# Reading an antibody interface with nitrogen regulatory protein P-II

The target is nitrogen regulatory protein P-II from Maricaulaceae: MARTVRKKLIAIVETPHLKRLIDLFRQCGVTGFTVLEGREGSGLGGDWTREDVLDATEMKVVLSVMKPETAEKVFELAEPFFARYPGIIYAHDVEVVRGERF

The starting binder is an antibody Fv: VH: QVQLVQSGAEVKKPGASVKVSCKAFGYTFTSYFMHWVRQAPGQGLEWVGWIFARSGVTNYAQKFQGRVTMTRDTSISTAYMELSRLRSDDTAVYYCARSLNEYYPTGGMAYWGQGTMVTVSS VL: DIQMTQSPSSVSASVGDRVTIACRASQSIDDNLNWYQQRPGKAPQLLIYAASNLHSGVPSRFSGSGSGTDFTLTINSLQPEDFATYYCQQDYSAPRTFGGGTKLEIK

Backbone model:
Amino acid sequence: MARTVRKKLIAIVETPHLKRLIDLFRQCGVTGFTVLEGREGSGLGGDWTREDVLDATEMKVVLSVMKPETAEKVFELAEPFFARYPGIIYAHDVEVVRGERF
Amino acid sequence: QVQLVQSGAEVKKPGASVKVSCKAFGYTFTSYFMHWVRQAPGQGLEWVGWIFARSGVTNYAQKFQGRVTMTRDTSISTAYMELSRLRSDDTAVYYCARSLNEYYPTGGMAYWGQGTMVTVSS
Amino acid sequence: DIQMTQSPSSVSASVGDRVTIACRASQSIDDNLNWYQQRPGKAPQLLIYAASNLHSGVPSRFSGSGSGTDFTLTINSLQPEDFATYYCQQDYSAPRTFGGGTKLEIK
């Protein structure tokens, strides 16, 4: 079984902005993703947990595997998104089986 | 105040290419997506694709992939759509339309150009 | 591709009437549904975005509702200027697709 190199893309985004980020993914041709709940975190804007309703916004983690050229489109659209909204997006190479499905 | 002004009508032969321009006024050109939509005579609307003016990233409907090229010149706030290897069923009015929201391609196409008629006939 | 089915394809109504136009998506599109008005010889104009939000400058007699697969545009108290063709359009995924249109004729 041949393995194929793809990009694994990870985005961390505030819950109110999750739908907008998912829309960007779909508009770039991303075919699949998984959203995980953030339990707690820390950053330049301060600390947050799901239990601290006064000071912090809950974060979501979006995971997706895609072709390198799709990842490039996503990064170009996400740059101004993360300039406006807290969070990060990054990627690294991964090997997948059944690469034609990504 | 937002205004999109398109280039004039074109008559082309099958096999040729056409390039339609769309000059933007009254807003920050680089903050928005520009869509292209066409309408054949007596028919409904068909989305061709979009370009993000800041980066030049594009997304085309699969039907046009390989024949359409969307570009922009940010120094003159102008978007372009070029369609190659024209055939008679490409005869349509071609519209440019700006996204509603900054940096976000969904939420509707809020402002439209006047349309450019492209006629392809032998 | 997501298919958008509009009904009816045409409708005749009188000034003052209430008209309802339906739009159905072939799969769930959340609230990613826009409505446009196109008068003869003119470019389309955005009426409603995200299923129910009225675009700036659009008269309050227009309203949109629905989510998932079934959406409705309602025009209350029709005016003579409402003679036009209406299109729904999904922007959930590419390619963006339009319904076939509903031609509204004023009696």

The site is mainly helical, spanning target residues K19 to G29 and K73 to P80. Binder residues are marked HC (heavy chain) or LC (light chain), and unmarked residues belong to the target. Numbering is sequential along each chain, not by an antibody scheme.

All structures and outcomes here are computed rather than measured, and may be mistaken. Each variant is built on and compared with the incumbent, the best design so far.

## The heavy chain around P80

HC R54, in CDR-H2, only grazes P80. What does HC R54->K do?

Prediction: The ranking is about the same, and arginine stays. Lysine keeps the positive charge but finds no lasting contact with the target.

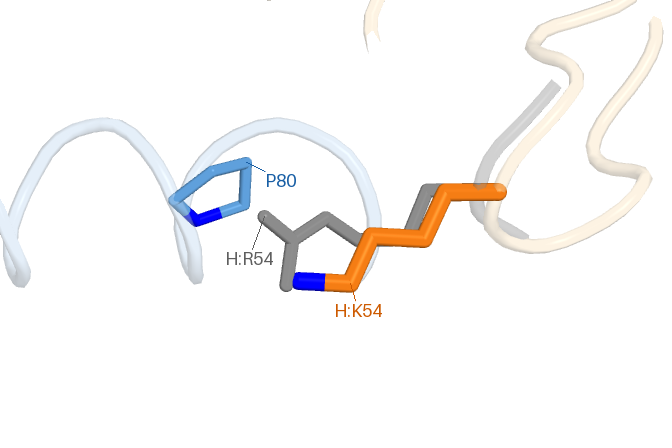
HC R54->K near P80, with the old side chain gray, the new one orange and target residues blue. These views use one predicted model apiece and draw its polar contacts as dashes; the discussion ignores those that don't recur across predictions.

HC Y103, in CDR-H3, rests against P80. Does removing its hydroxyl with HC Y103->F matter?

Prediction: Predicted affinity barely moves, so tyrosine remains. Phenylalanine also lies against P80, suggesting that the ring supplies this contact.

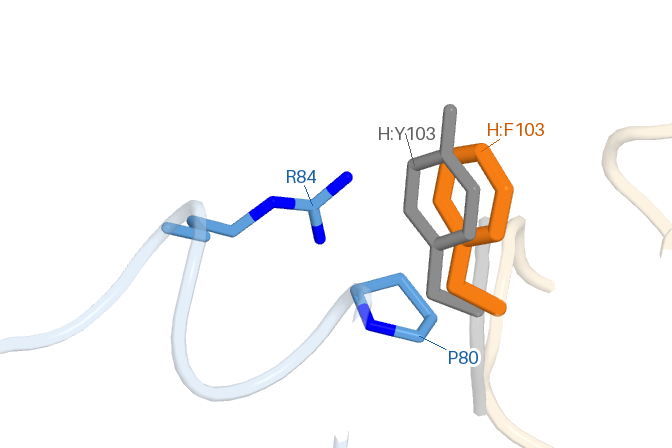
HC Y103->F with target P80 and R84.

## CDR-L3 beside R26 and Q27

LC D91 hydrogen-bonds to Q27 through its backbone. How does the neutral amide of LC D91->N fare?

Prediction: It ranks far worse and is dropped. The complex cannot be modelled reliably, so there are no new contacts to explain the loss.

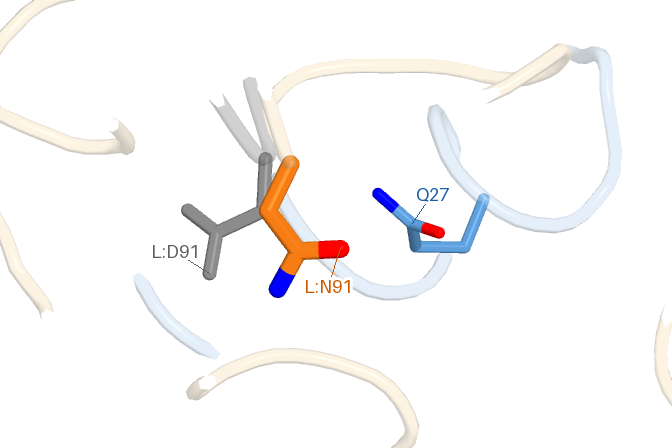
LC D91->N with target Q27.

LC A94 lightly brushes R26 and Q27. What follows from LC A94->P?

Prediction: This variant comes out ahead and becomes the incumbent. Proline nestles against Q27, and the LC Y92 backbone gains a hydrogen bond to that residue, although the bonds from LC N32 to K19 and LC Y92 to R26 are lost. The rigid ring may both add packing surface and steady the loop.

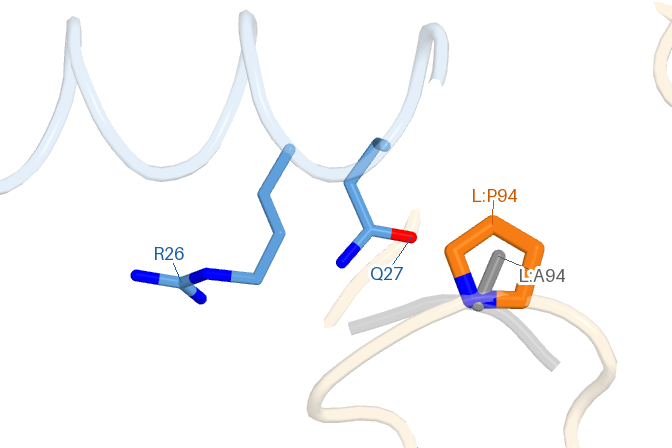
LC A94->P with target R26 and Q27.

LC P94 now sits against Q27. What if LC P94->E places an acid there?

Prediction: Predicted affinity decreases sharply, and proline stays. Glutamate still touches Q27, and polar contacts appear elsewhere, including a salt bridge from HC E102 to R84. However, the LC Y92 backbone bond to Q27 disappears, as does packing between HC Y104 and L24. Loop shape may matter more than the added bonds, and the charge may carry its own cost.

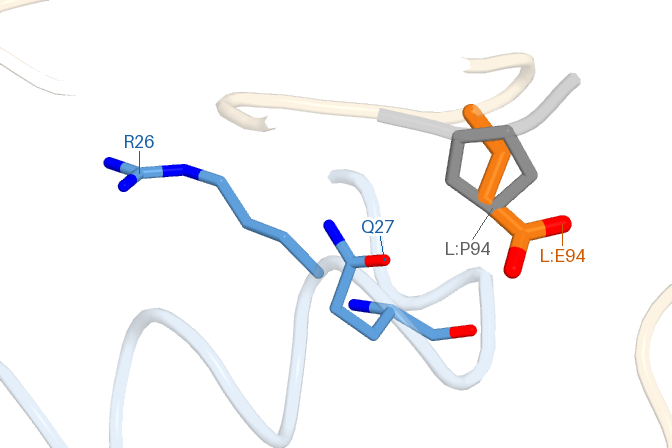
LC P94->E with target R26 and Q27.

How does LC P94->S compare, trading the ring against Q27 for a small polar side chain?

Prediction: It ranks worse and is set aside. Serine merely skims R26, and the hydrogen bonds revert to the alanine pattern, without the LC Y92 backbone bond to Q27. This again suggests that proline shapes the loop.

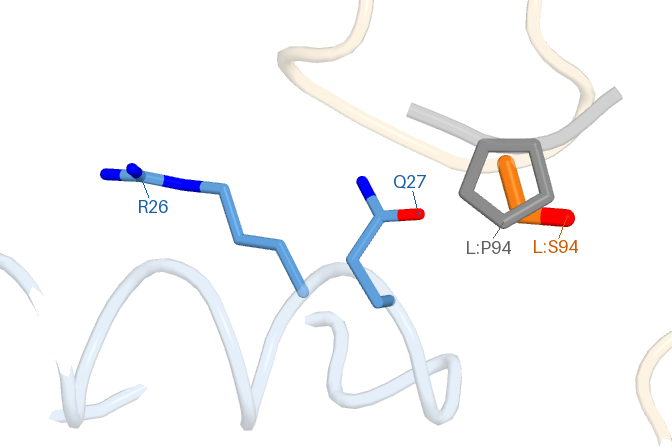
LC P94->S with target R26 and Q27.

## The heavy chain along K73 to P80

HC T58, in CDR-H2, makes a backbone hydrogen bond to K73. What happens with HC T58->E?

Prediction: The two designs come out about level, so threonine is kept. Glutamate retains the bond and adds a salt bridge to K73, while HC F52 loses contact with L77. These changes may cancel, or the bridge may barely repay the cost of shedding water.

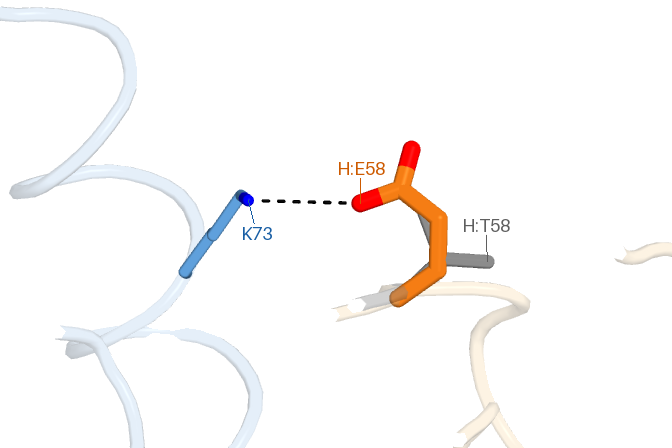
HC T58->E with target K73.

In this incumbent, HC R54 forms a salt bridge with E79. What does HC R54->K do in this setting?

Prediction: Predicted binding is essentially unchanged, and the incumbent stands. Lysine has no stable target partner, so the bridge probably contributes little.

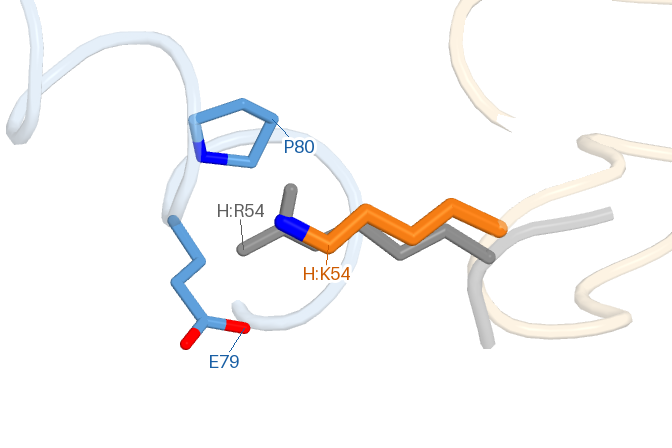
HC R54->K with target E79 and P80.

HC Y103 still leans on P80. How does HC Y103->F fare with LC P94 in place?

Prediction: It ranks about the same and is not adopted. The ring again covers P80, and the hydroxyl appears dispensable.

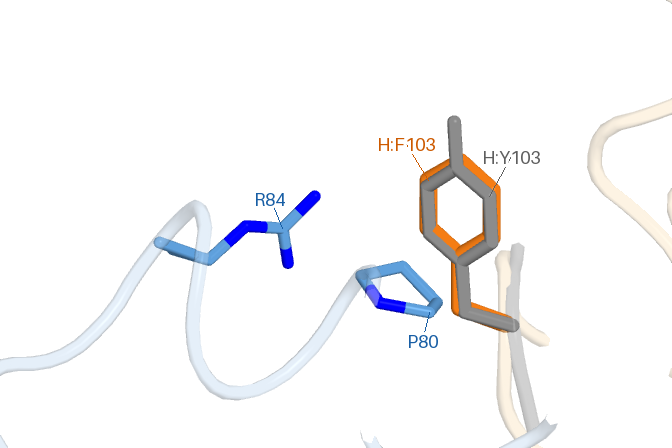
HC Y103->F beside target P80 and R84.

## The loops facing K19 to Q27

LC N32, in CDR-L1, scarcely reaches D23. What is the effect of LC N32->Y?

Prediction: The substitution is predicted to improve binding and joins LC P94 in the incumbent. Tyrosine packs against K19 and D23, probably because its broad ring spans a gap that asparagine leaves open.

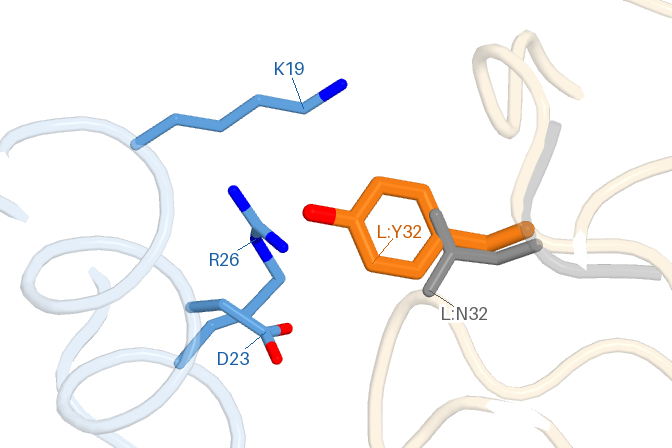
LC N32->Y with target K19, D23 and R26.

LC D91 still holds Q27 by a backbone hydrogen bond. What does LC D91->N do in this background?

Prediction: It comes out behind, and aspartate remains. The backbone bond survives and LC Y32 gains a hydrogen bond to D23, but HC W50 loses its packing with Q27 and HC T106 its bond to D23. Since asparagine ranks lower in both backgrounds, the acid may help organize the surrounding loops.

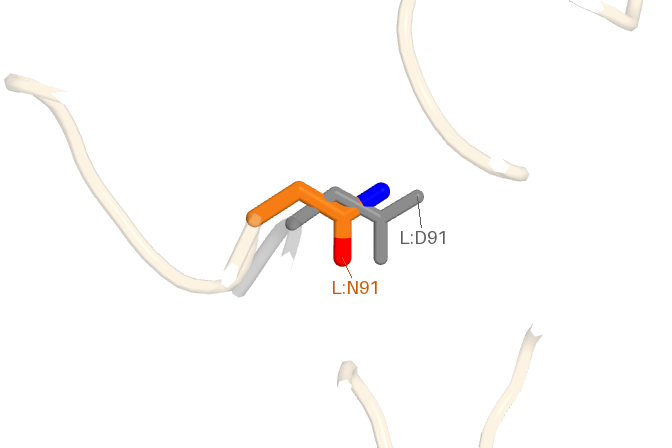
LC D91->N, with no target residue near enough to draw.

HC P105, in CDR-H3, presses against Q27. How does HC P105->T change things?

Prediction: Predicted affinity decreases, so proline is retained. Threonine hydrogen-bonds to Q27 and HC Y104 gains a bond to R20, but HC Y104 leaves L24 and the LC Y92 backbone loses a bond to R26. The new bonds probably cannot compensate for proline's packing and restraint of the loop.

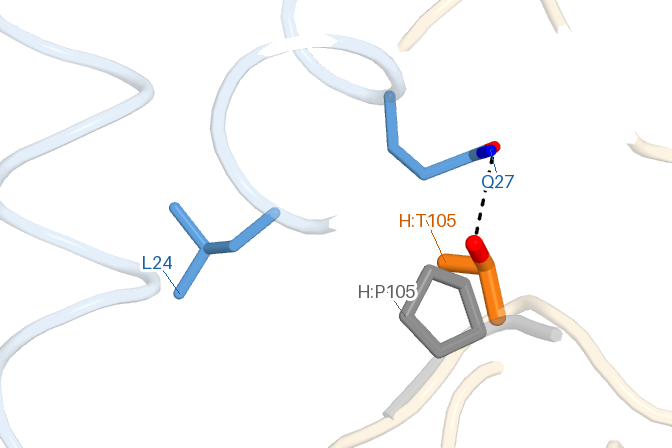
HC P105->T with target L24 and Q27.

HC T106 hydrogen-bonds to D23 and touches Q27. What if HC T106->V swaps its hydroxyl for a methyl group?

Prediction: The variant ranks better and takes over as incumbent. Valine keeps the Q27 contact, and LC Y32 now hydrogen-bonds to D23. A nonpolar group may suit this spot when D23 has another partner. The HC Y104 contact with L24 and the LC Y92 backbone bond to R26 vanish here too, so those losses alone are unlikely to explain the previous result.

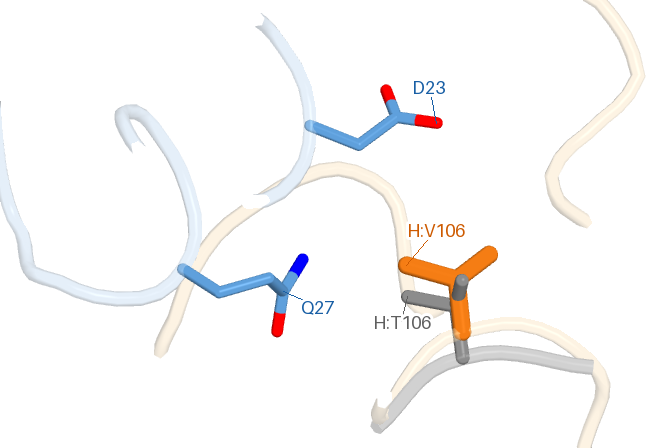
HC T106->V with target D23 and Q27.

## The light chain at K19, R26 and Q27

LC R96, in CDR-L3, hydrogen-bonds to Q27. What comes of LC R96->W?

Prediction: Tryptophan is predicted to impair binding, and arginine stays. The new residue both bonds to Q27 and packs against it, so the contacts do not explain the decline. Its bulk or the missing charge might disturb neighbouring binder residues.

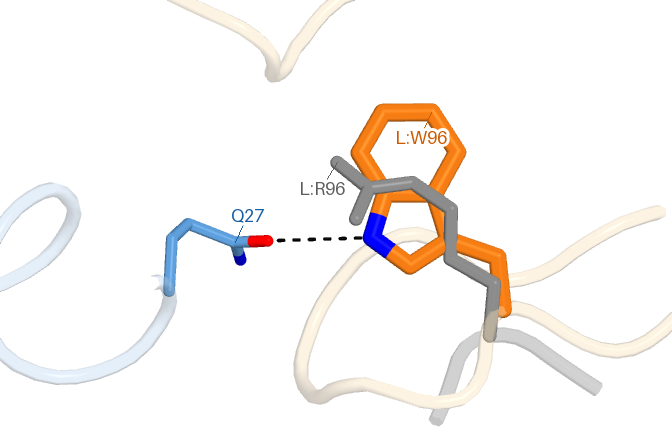
LC R96->W with target Q27.

LC D31, in CDR-L1, now has only a glancing contact with K19. Does reversing its charge with LC D31->R matter?

Prediction: The ranking hardly shifts, leaving aspartate in place. Arginine makes no persistent target contact and may simply point into solvent.

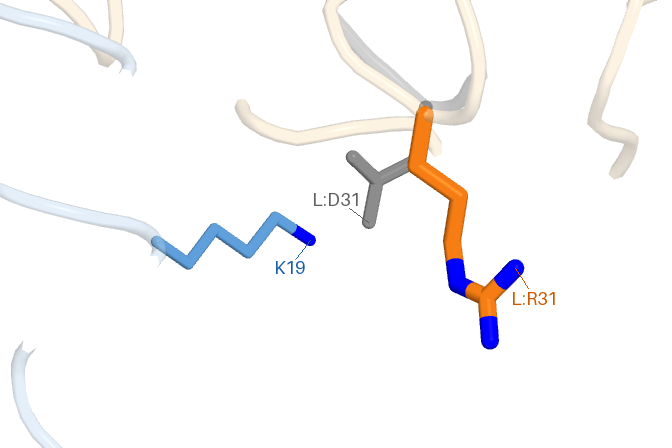
LC D31->R with target K19.

LC Y92 lies along R26 while its backbone bonds to Q27. How does LC Y92->R fare?

Prediction: It roughly ties with the incumbent, which is kept. Arginine preserves both contacts despite bringing a positive charge near R26. LC Y32 gains a hydrogen bond to K19, and LC S93 loses contact with R26. The long side chain may offer enough packing surface to stand in for a ring.

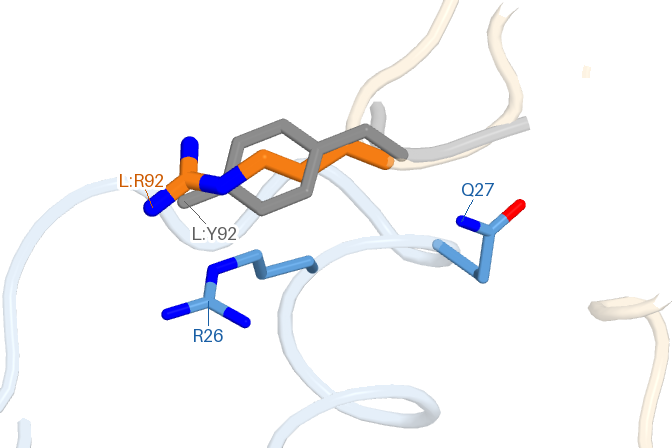
LC Y92->R with target R26 and Q27.

Starting from the same tyrosine contacts with R26 and Q27, what does LC Y92->F do?

Prediction: Predicted affinity holds about steady, and tyrosine stays. Both contacts persist, suggesting that neither needs the hydroxyl.

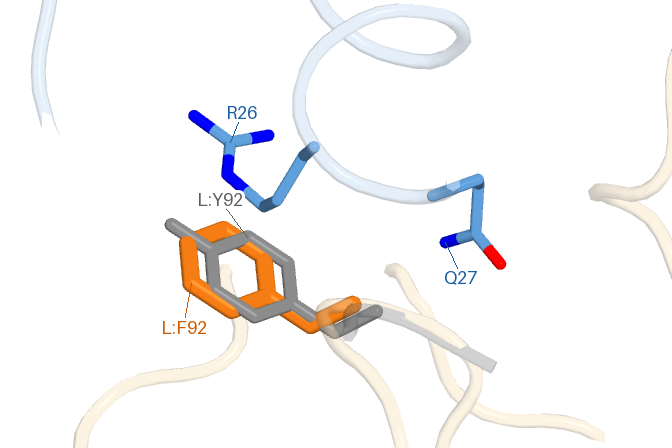
LC Y92->F with target R26 and Q27.

## The whole interface

The best design of the series carries LC A94->P + LC N32->Y + HC T106->V. It ranks far better than the start, and its interface is predicted with confidence.

Its sequence is: VH: QVQLVQSGAEVKKPGASVKVSCKAFGYTFTSYFMHWVRQAPGQGLEWVGWIFARSGVTNYAQKFQGRVTMTRDTSISTAYMELSRLRSDDTAVYYCARSLNEYYPVGGMAYWGQGTMVTVSS VL: DIQMTQSPSSVSASVGDRVTIACRASQSIDDYLNWYQQRPGKAPQLLIYAASNLHSGVPSRFSGSGSGTDFTLTINSLQPEDFATYYCQQDYSPPRTFGGGTKLEIK

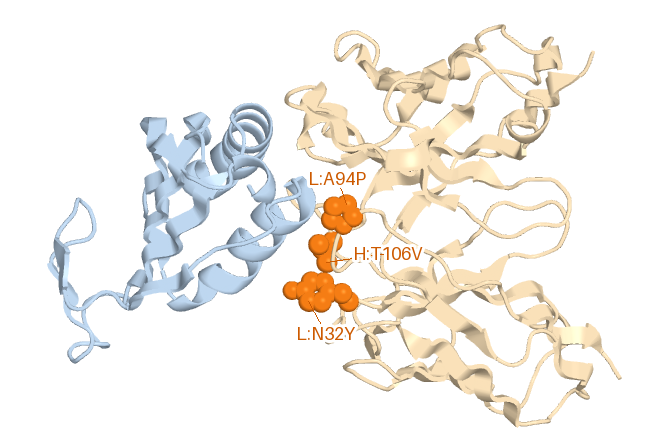
The final complex, with the target pale blue, the binder pale orange and side chains that differ from the start as orange spheres.

The predictions favor a binder that closely surrounds Q27. That means prolines at LC 94 and HC 105, a small nonpolar valine at HC 106, and hydrogen bonds from LC R96 and the backbones of LC D91 and LC Y92. Nearby, they favor tyrosine at LC 32 to cover K19 and D23, alongside HC Y104 on R20 and D23.

Along the other helix, HC F33, HC W50, HC F52 and HC V57 provide nonpolar packing around L77, though no variant tests them. Either tyrosine or phenylalanine serves at HC 103, and the tested changes at HC 54, HC 58, LC 31 and LC 92 make little difference.

The predictions disfavor polar replacements for either proline, asparagine at LC 91 and tryptophan at LC 96. At this site, close packing and well-held loops appear to count for more than extra salt bridges.